The target was the bacterial large ribosomal subunit protein uL23.

Target sequence: MSNYKVIKTVVLTEKSSAAMEDQNKYTFKVASSANKIEIANAVQKIFNVKVQSVNTMNYTGKKKRQRTAMAGKKANWKKAIVTLKSGEIINLY

Starting binder: SFLEELEELLDEQVNDLRNRPFPNESKLILVAKMYRTIFRAYVEMMPLSEAEREYLLKKMDRLGAEAVEEAAERIRRRQ

Predicted structure:
């Protein structure tokens, strides 16, 4: 059974957008527990593409500026930059 | 439950579409299509009833379209 909810959202900044267009690199928010192998497998299955490499970075979730006890806990998250193999295109409907 | 997990994911993706300042409509549409692809894949993979699948996919279509239209209107007014 596949690891569900590995890929969550897409990070789209000016830098990541250029990397996507110029270098075939896609940046995602992923589950903090996911490793590079799980991320690569998820992207390949979801988008039907082959992955060349995955780079990950861990982030601490941001806290609101309120002066209360934590309204909830900060959620850690992981950013993944996924490089597709040459010639691969994510086909979207 | 899997239903609840997928509803949480959909809410996260829809809120991202509604709240993120996209530079243009092309980038908005790109991200929206990526979210649709991701969500459909998870609905297919998880052990859900046919009724649950239909409910989630209809919800995705409705909420996704609403979020995209709201965001697209904001982009157009900026330009």
């Amino acid at each position: 059974m596949s690891n569900y909810k590995v890929i969550k959202t897409v990070v789209l900044t000016e830098k990541s957008s250029a990397a996507m267009e110029d270098q075939n690199k896609y940046t995602f928010k992923v589950a903090s527990s996911a490793n590079k192998i799980e991320i690569a497998n998820a992207v390949q299955k979801i988008f039907n593409v082959k992955v060349q490499s995955v780079n990950t970075m861990n982030y601490t979730g941001k806290k609101k500026r309120q002066r209360t006890a934590m309204a909830g806990k900060k959620a850690n998250w992981k950013k993944a930059i996924v490089t597709l193999k040459s010639g691969e295109i994510i086909n979207l409907y | 439950s899997f239903l609840e997990e997928l509803e949480e994911l959909l809410d996260e993706q829809v809120n991202d579409l509604r709240n993120r300042p996209f530079p243009n409509e092309s980038k908005l549409i790109l991200v929206a299509k990526m979210y649709r692809t991701i969500f459909r894949a998870y609905v297919e993979m998880m052990p859900l009833s046919e009724a649950e699948r239909e409910y989630l996919l209809k919800k995705m279509d409705r909420l996704g379209a609403e979020a995209v239209e709201e965001a697209a209107e904001r982009i157009r007014r900026r330009q």

All structures and binding outcomes here were predicted by computer, and none was measured.

The first variant, K27E+Y35N on the binder's second helix, was predicted to be neutral. E27 traded a salt bridge with target E21 and packing against target L12 for a hydrogen bond to target S17. N35 hydrogen-bonded to target T9, giving up the tyrosine's packing and its bond to the target V10 backbone. The starting binder remained the working design.

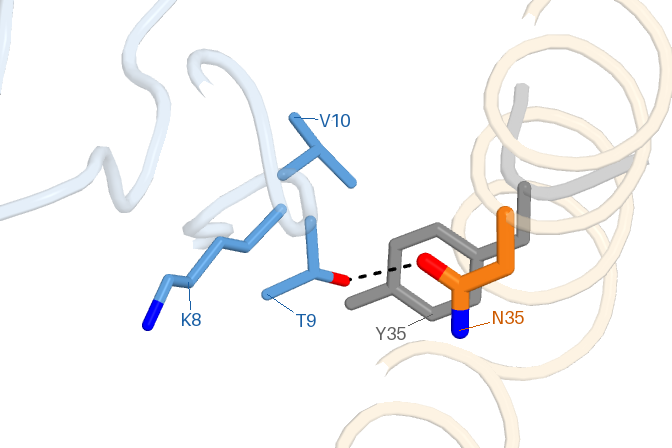
Y35N beside target K8, T9 and V10, with the old side chain gray, the new one orange and target residues blue. Throughout, dashed lines are the polar contacts of just the one model drawn; the discussion ignores those that don't recur across predictions.

D16E+L30R+M45Q+M46Y also came out neutral in the prediction. On helix 2, R30 left target M20 for target Y26 and L92, while Q45 only grazed target K45. The longer E16 reached target T9, and Y46 kept the loop's contact with target Y4. Lost polar contacts at binder E8 and R20 may have offset any gains.

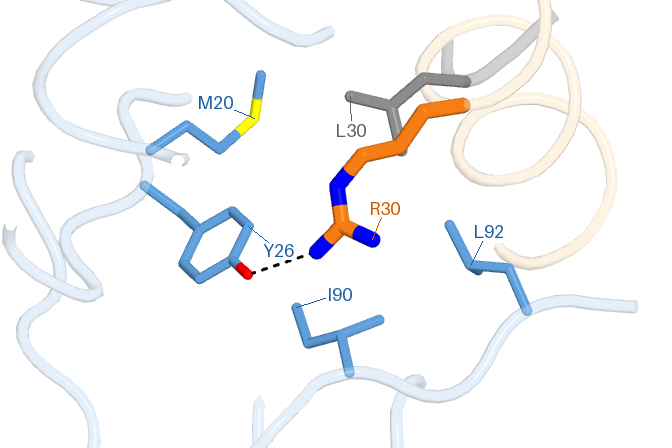
L30R among target M20, Y26, I90 and L92.

E5D+E12G+Y35I+Y42F was predicted to be deleterious. The binder could not be placed reliably, so the new contacts were unknown. Both helix 2 tyrosines had hydrogen-bonded to the target backbone, Y35 at V10 and Y42 at V6 and I7. Removing their hydroxyls was a plausible cause, although glycine could also have loosened helix 1.

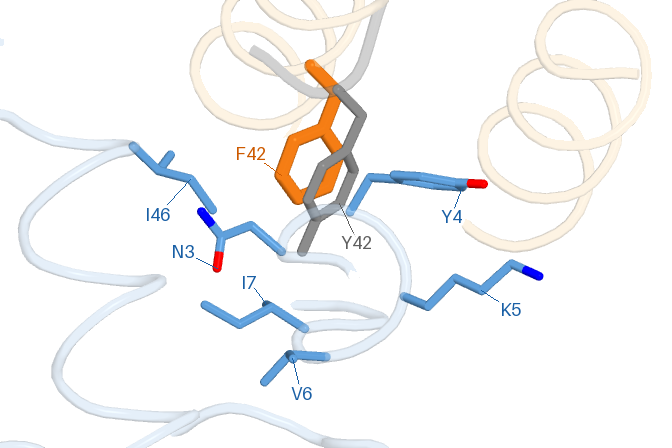
Y42F with target N3 through I7 and I46.

The prediction for E8F+E12M, both on helix 1, was neutral. Neither hydrophobic replacement settled against the target, so the salt bridge to target K5 and the packing on target T9 disappeared. Binder L9 and Q13 also released target K8, suggesting that these contacts contributed little in this background.

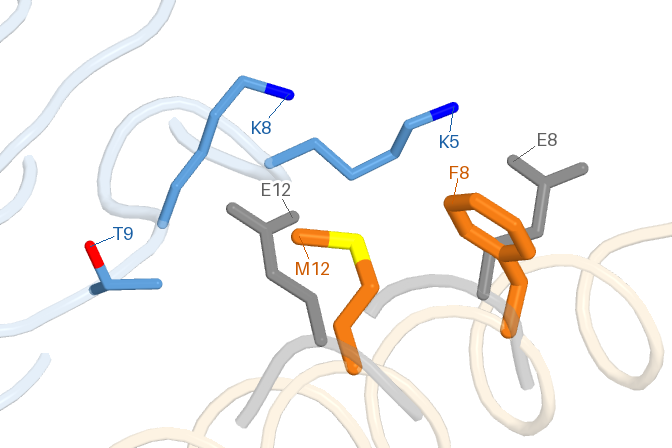
E8F and E12M near target K5, K8 and T9.

D16G+K27E had a deleterious predicted effect. G16 lost a faint contact with target V10, and E27 merely brushed target S17 instead of pairing with target E21. Binder E8, R20 and I38 lost contacts too. Since K27E had also appeared in a neutral variant, charge reversal alone was an incomplete explanation; glycine in helix 1 may have contributed.

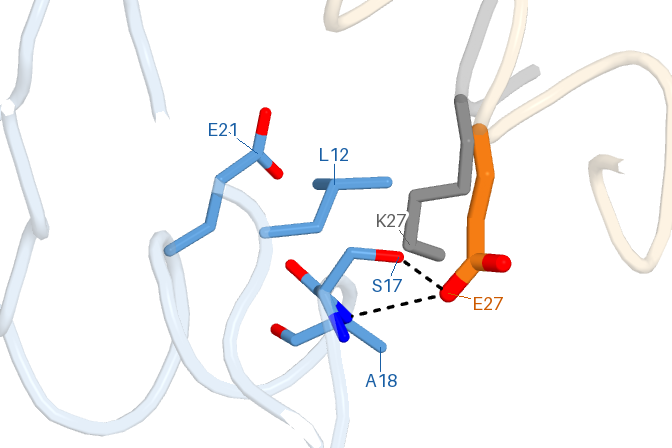
K27E beside target L12, S17, A18 and E21.

Y35N+A41S was predicted to be beneficial and became the working design. This time the small N35 amide preserved the hydrogen bond to the target V10 backbone, while S41 lay against target I46 as alanine had. Binder Q13, K27 and Y42 gained packing, though E8, E12 and I38 lost contacts. Keeping the backbone bond and K27 may have distinguished this from the first variant, but neither mutation was tested alone.

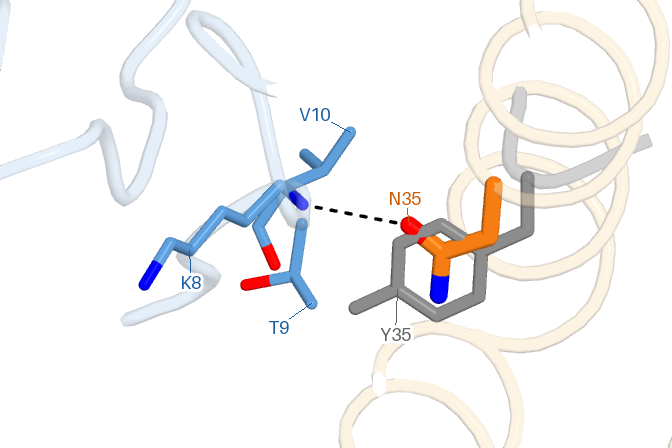
Y35N next to target K8, T9 and V10.

On the new background, L3E+E66K was computed to be neutral. These positions, on helices 1 and 3, had no lasting contact with the target before or after, which probably explained their tolerance of altered charge. Only the packing of binder K27 against target M20 was lost.

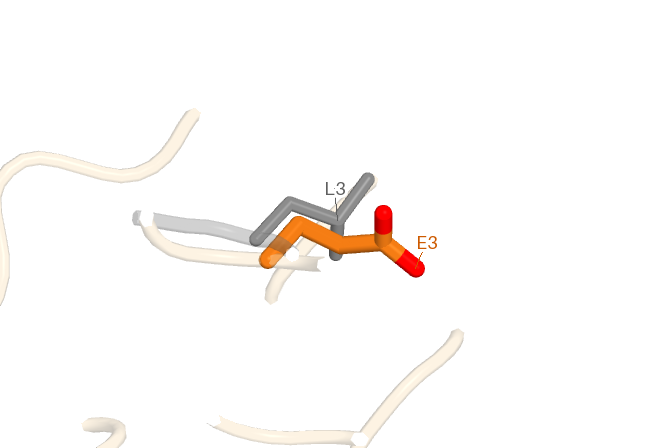
L3E, with no target residue near enough to draw.

For F2Y+R20T, the prediction was strongly beneficial, and both mutations entered the working design. In the loop after helix 1, R20 had no longer been engaging the target, whereas T20 hydrogen-bonded to the target L12 backbone. Y2 rested against target Y4, which F2 had only skimmed, and binder D16 gained a hydrogen bond to target T9. A short hydroxyl side chain may have been easier to hold in place than a flexible arginine, though the two mutations' effects could not be separated.

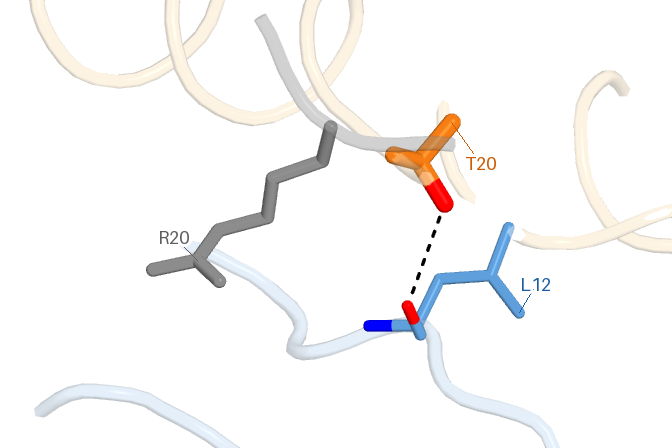
R20T beside target L12.

L6K+S41F was modelled as deleterious. On helix 1, K6 replaced leucine's packing against target Y4 with a hydrogen bond to its backbone, and binder E5 lost its own bond to that residue. F41 spread across target K45 and I46, but this added contact apparently did not compensate, or the ring was itself too bulky.

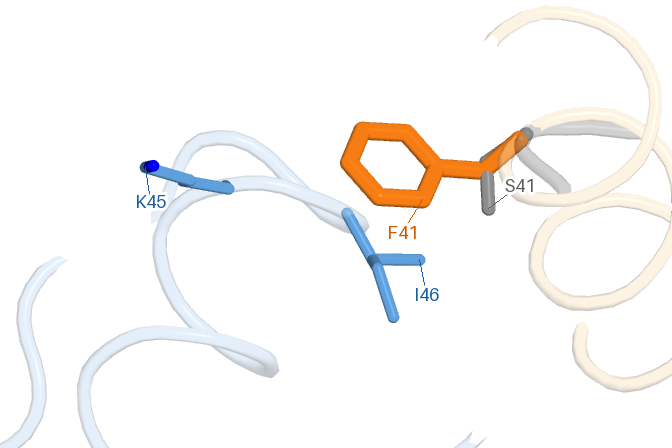
S41F against target K45 and I46.

E8D+P21E+S41A+A65G gave a deleterious prediction. The mutated sites' contacts did not explain it: position 41 still grazed target I46, and the others stayed disengaged. Binder Y2 and L6 lost target Y4, and I38 lost target F28, perhaps through an indirect shift such as glycine loosening helix 3.

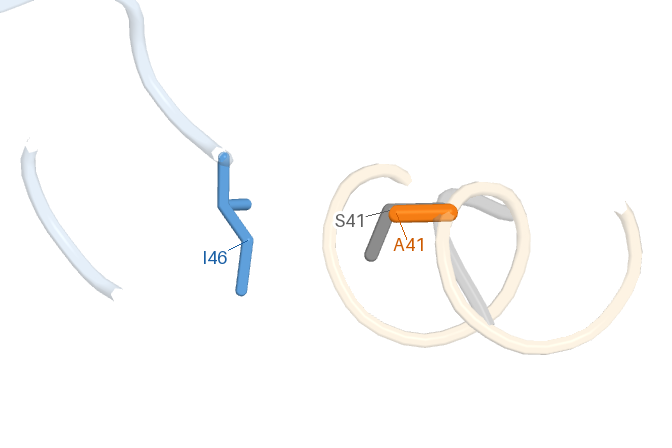
S41A near target I46.

E5Y+E12D+V31M+K33M was likewise predicted to be deleterious. Y5 exchanged a hydrogen bond to target Y4 for packing on target K5. D12 kept its charge but lost target T9 and the salt bridge to target K29, possibly for lack of reach. On helix 2, M31 retained target L12 but not V10, while M33 stayed against target L92.

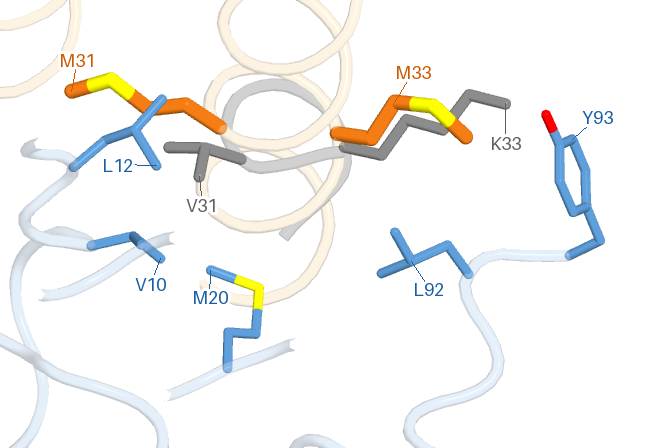
V31M and K33M with target V10, L12, M20, L92 and Y93.

A strongly deleterious prediction followed for E5D+P23K+K27S+S41A. S27 lost lysine's packing and salt bridge with target E21, and binder L6 and M45 came off target Y4. Yet D5 and the loop residue K23 formed salt bridges with target K5 and E14, respectively, and A41 met target I46. These mixed changes did not readily explain the size of the decline.

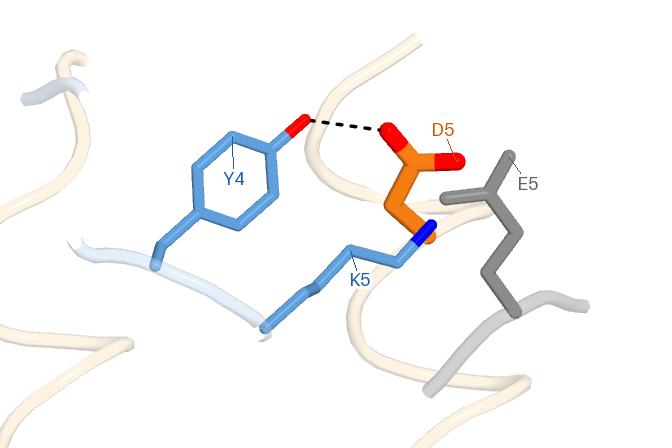
E5D beside target Y4 and K5.

M34L+M46W was computed to be deleterious. M34, on helix 2, had occupied a hydrophobic patch of target V10, Y26, F28, F47, I90 and L92. The shorter, branched leucine missed target F28, suggesting that methionine's reach helped. W46 added contact with target K5, but binder Y2, E5 and L6 all lost target Y4.

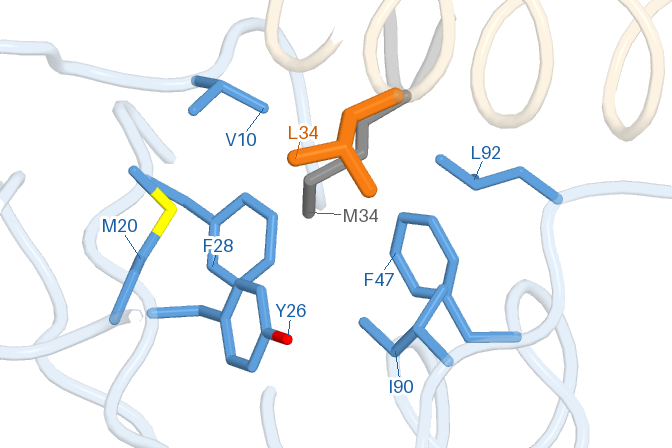
M34L amid target V10, M20, Y26, F28, F47, I90 and L92.

With N35Q+L56Y, the predicted effect was deleterious. Q35 kept the bond to the target V10 backbone and added packing on target T9 and V10, while Y56 on helix 3 stayed out of the interface. The cost may have arisen elsewhere, as binder Y2 and L6 lost target Y4 and Y42 lost target I46.

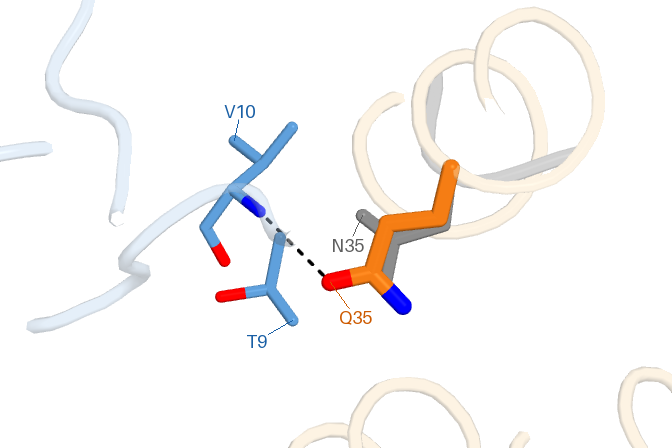
N35Q alongside target T9 and V10.

E5W+D16K, on helix 1, was predicted to be deleterious. W5 leaned on target K5 instead of hydrogen-bonding to target Y4. K16 lost both the hydrogen bond to target T9 and the salt bridge to target K29, which would be expected to repel a lysine. Binder L6 again slipped off target Y4.

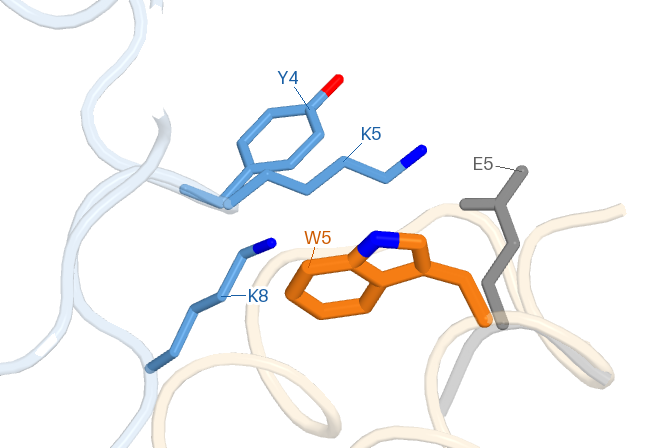
E5W near target Y4, K5 and K8.

T20I+L28A+N35F+T37F was modelled as strongly deleterious. I20 and F35 still touched the target, but their nonpolar side chains could not hydrogen-bond to its backbone at L12 and V10. A28 lost target L12, while F37 added target L92 to its contact with target F47. Extra hydrophobic surface seemed a poor substitute for the backbone bonds.

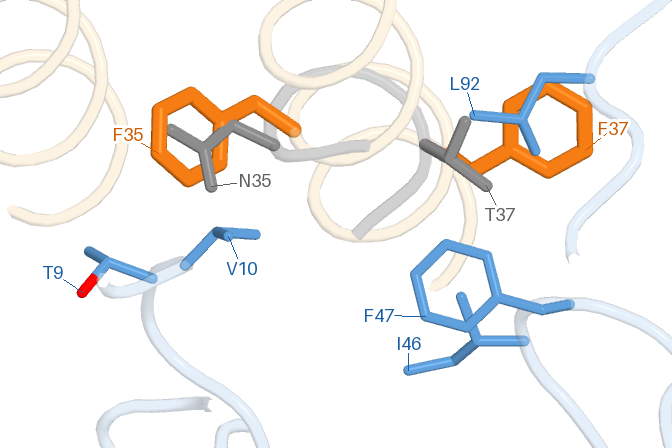
T37F and N35F with target T9, V10, I46, F47 and L92.

L3V+P21V+N35H+G64I was predicted to be beneficial and was carried into the working design. H35 kept the bond to the target V10 backbone and laid its ring against target T9 and V10. The other mutated sites made no persistent target contact, though replacing glycine at 64 might have stabilized helix 3. Because Q35 had made similar contacts in a deleterious variant, the contacts of H35 alone could not account for the gain.

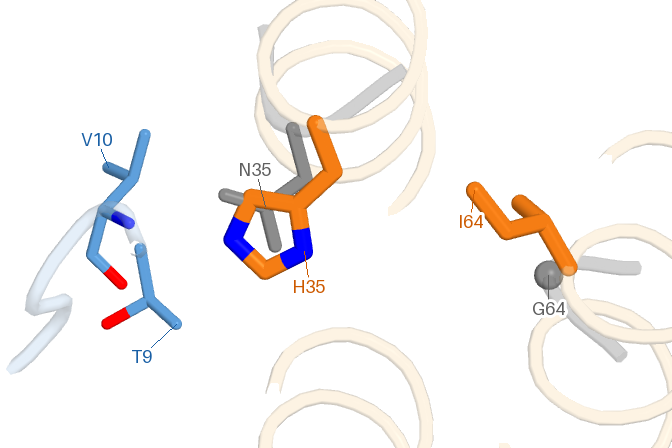
N35H and G64I, shown with target T9 and V10.

The prediction for Y2L+Q13H+T37L+I38Y was strongly deleterious, and no reliable bound arrangement emerged. Previously, Y2 had been marginal, Q13 had bonded to the target K8 backbone, T37 had touched target I46, F47 and L92, and I38 had fitted against target I7 and F47. Larger side chains at 37 and 38 may have crowded this hydrophobic surface.

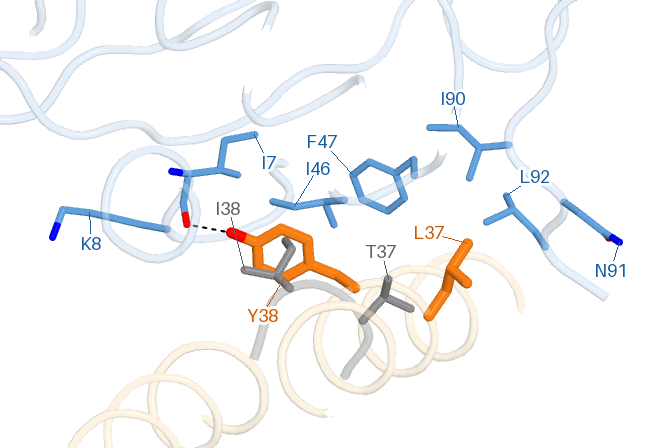
I38Y and T37L with target I7, K8, I46, F47, I90, N91 and L92.

L6W+Q13Y was also predicted to be strongly deleterious. W6 contacted target K5 rather than Y4, binder E5 lost its bond to target Y4, and M46 lost target M1. Y13 preserved the bond to the target K8 backbone and added packing, so disruption around the target's N-terminus seemed the likelier cause.

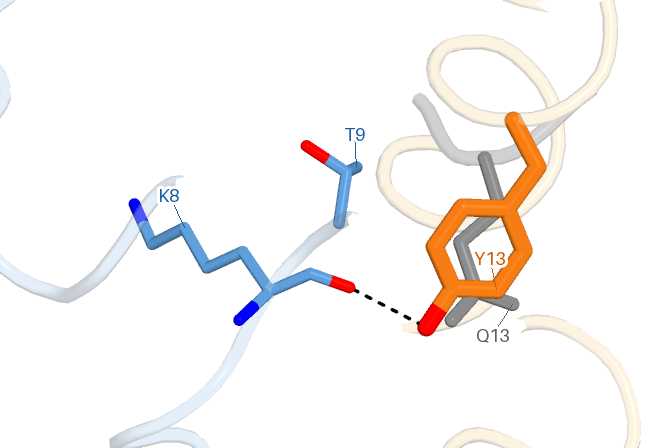
Q13Y beside target K8 and T9.

The best design overall came from L3V+P21V+N35H+G64I. It carried F2Y+L3V+R20T+P21V+Y35H+A41S+G64I relative to the starting binder and was predicted to bind far better.

Final binder: SYVEELEELLDEQVNDLRNTVFPNESKLILVAKMHRTIFRSYVEMMPLSEAEREYLLKKMDRLIAEAVEEAAERIRRRQ

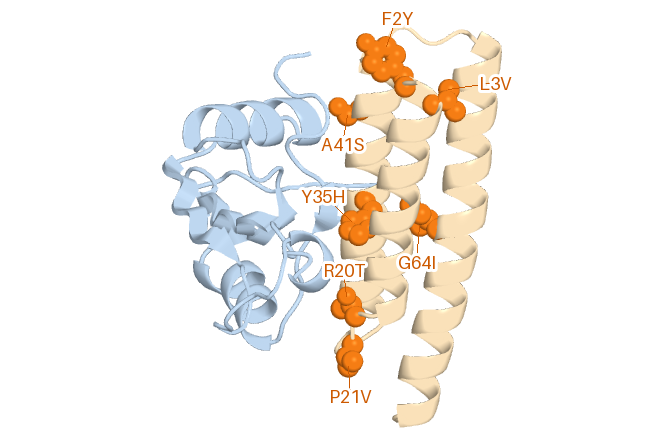
The final complex, with the target pale blue, the binder pale orange and side chains changed from the start as orange spheres.

Overall, the predictions favored a largely hydrophobic helix 2 face, with binder V31, M34, T37 and I38 covering the patch around target V10, F47 and L92. They also favored side chains that hydrogen-bonded to the target backbone: Y42 to target V6 and I7, Q13 to target K8, and histidine or asparagine at 35 to target V10. Threonine at 20 bonded to target L12 in the most beneficial step, although that contact was not evident in the final interface. Around the edges, the favored pattern was L6 and E5 against target Y4, a small serine at 41, acidic E12 and D16 near target T9 and K29, and K27 opposite target E21.

Since mutations always came in groups, the features to avoid remained inferences. The predictions disfavored variants that put glycine into helices, swapped backbone-bonding groups for nonpolar ones, or added large aromatic residues at binder positions 5, 6, 37, 38 or 41. Losing leucine's packing against target Y4 was a recurring feature of variants predicted to be deleterious, even when new contacts formed elsewhere.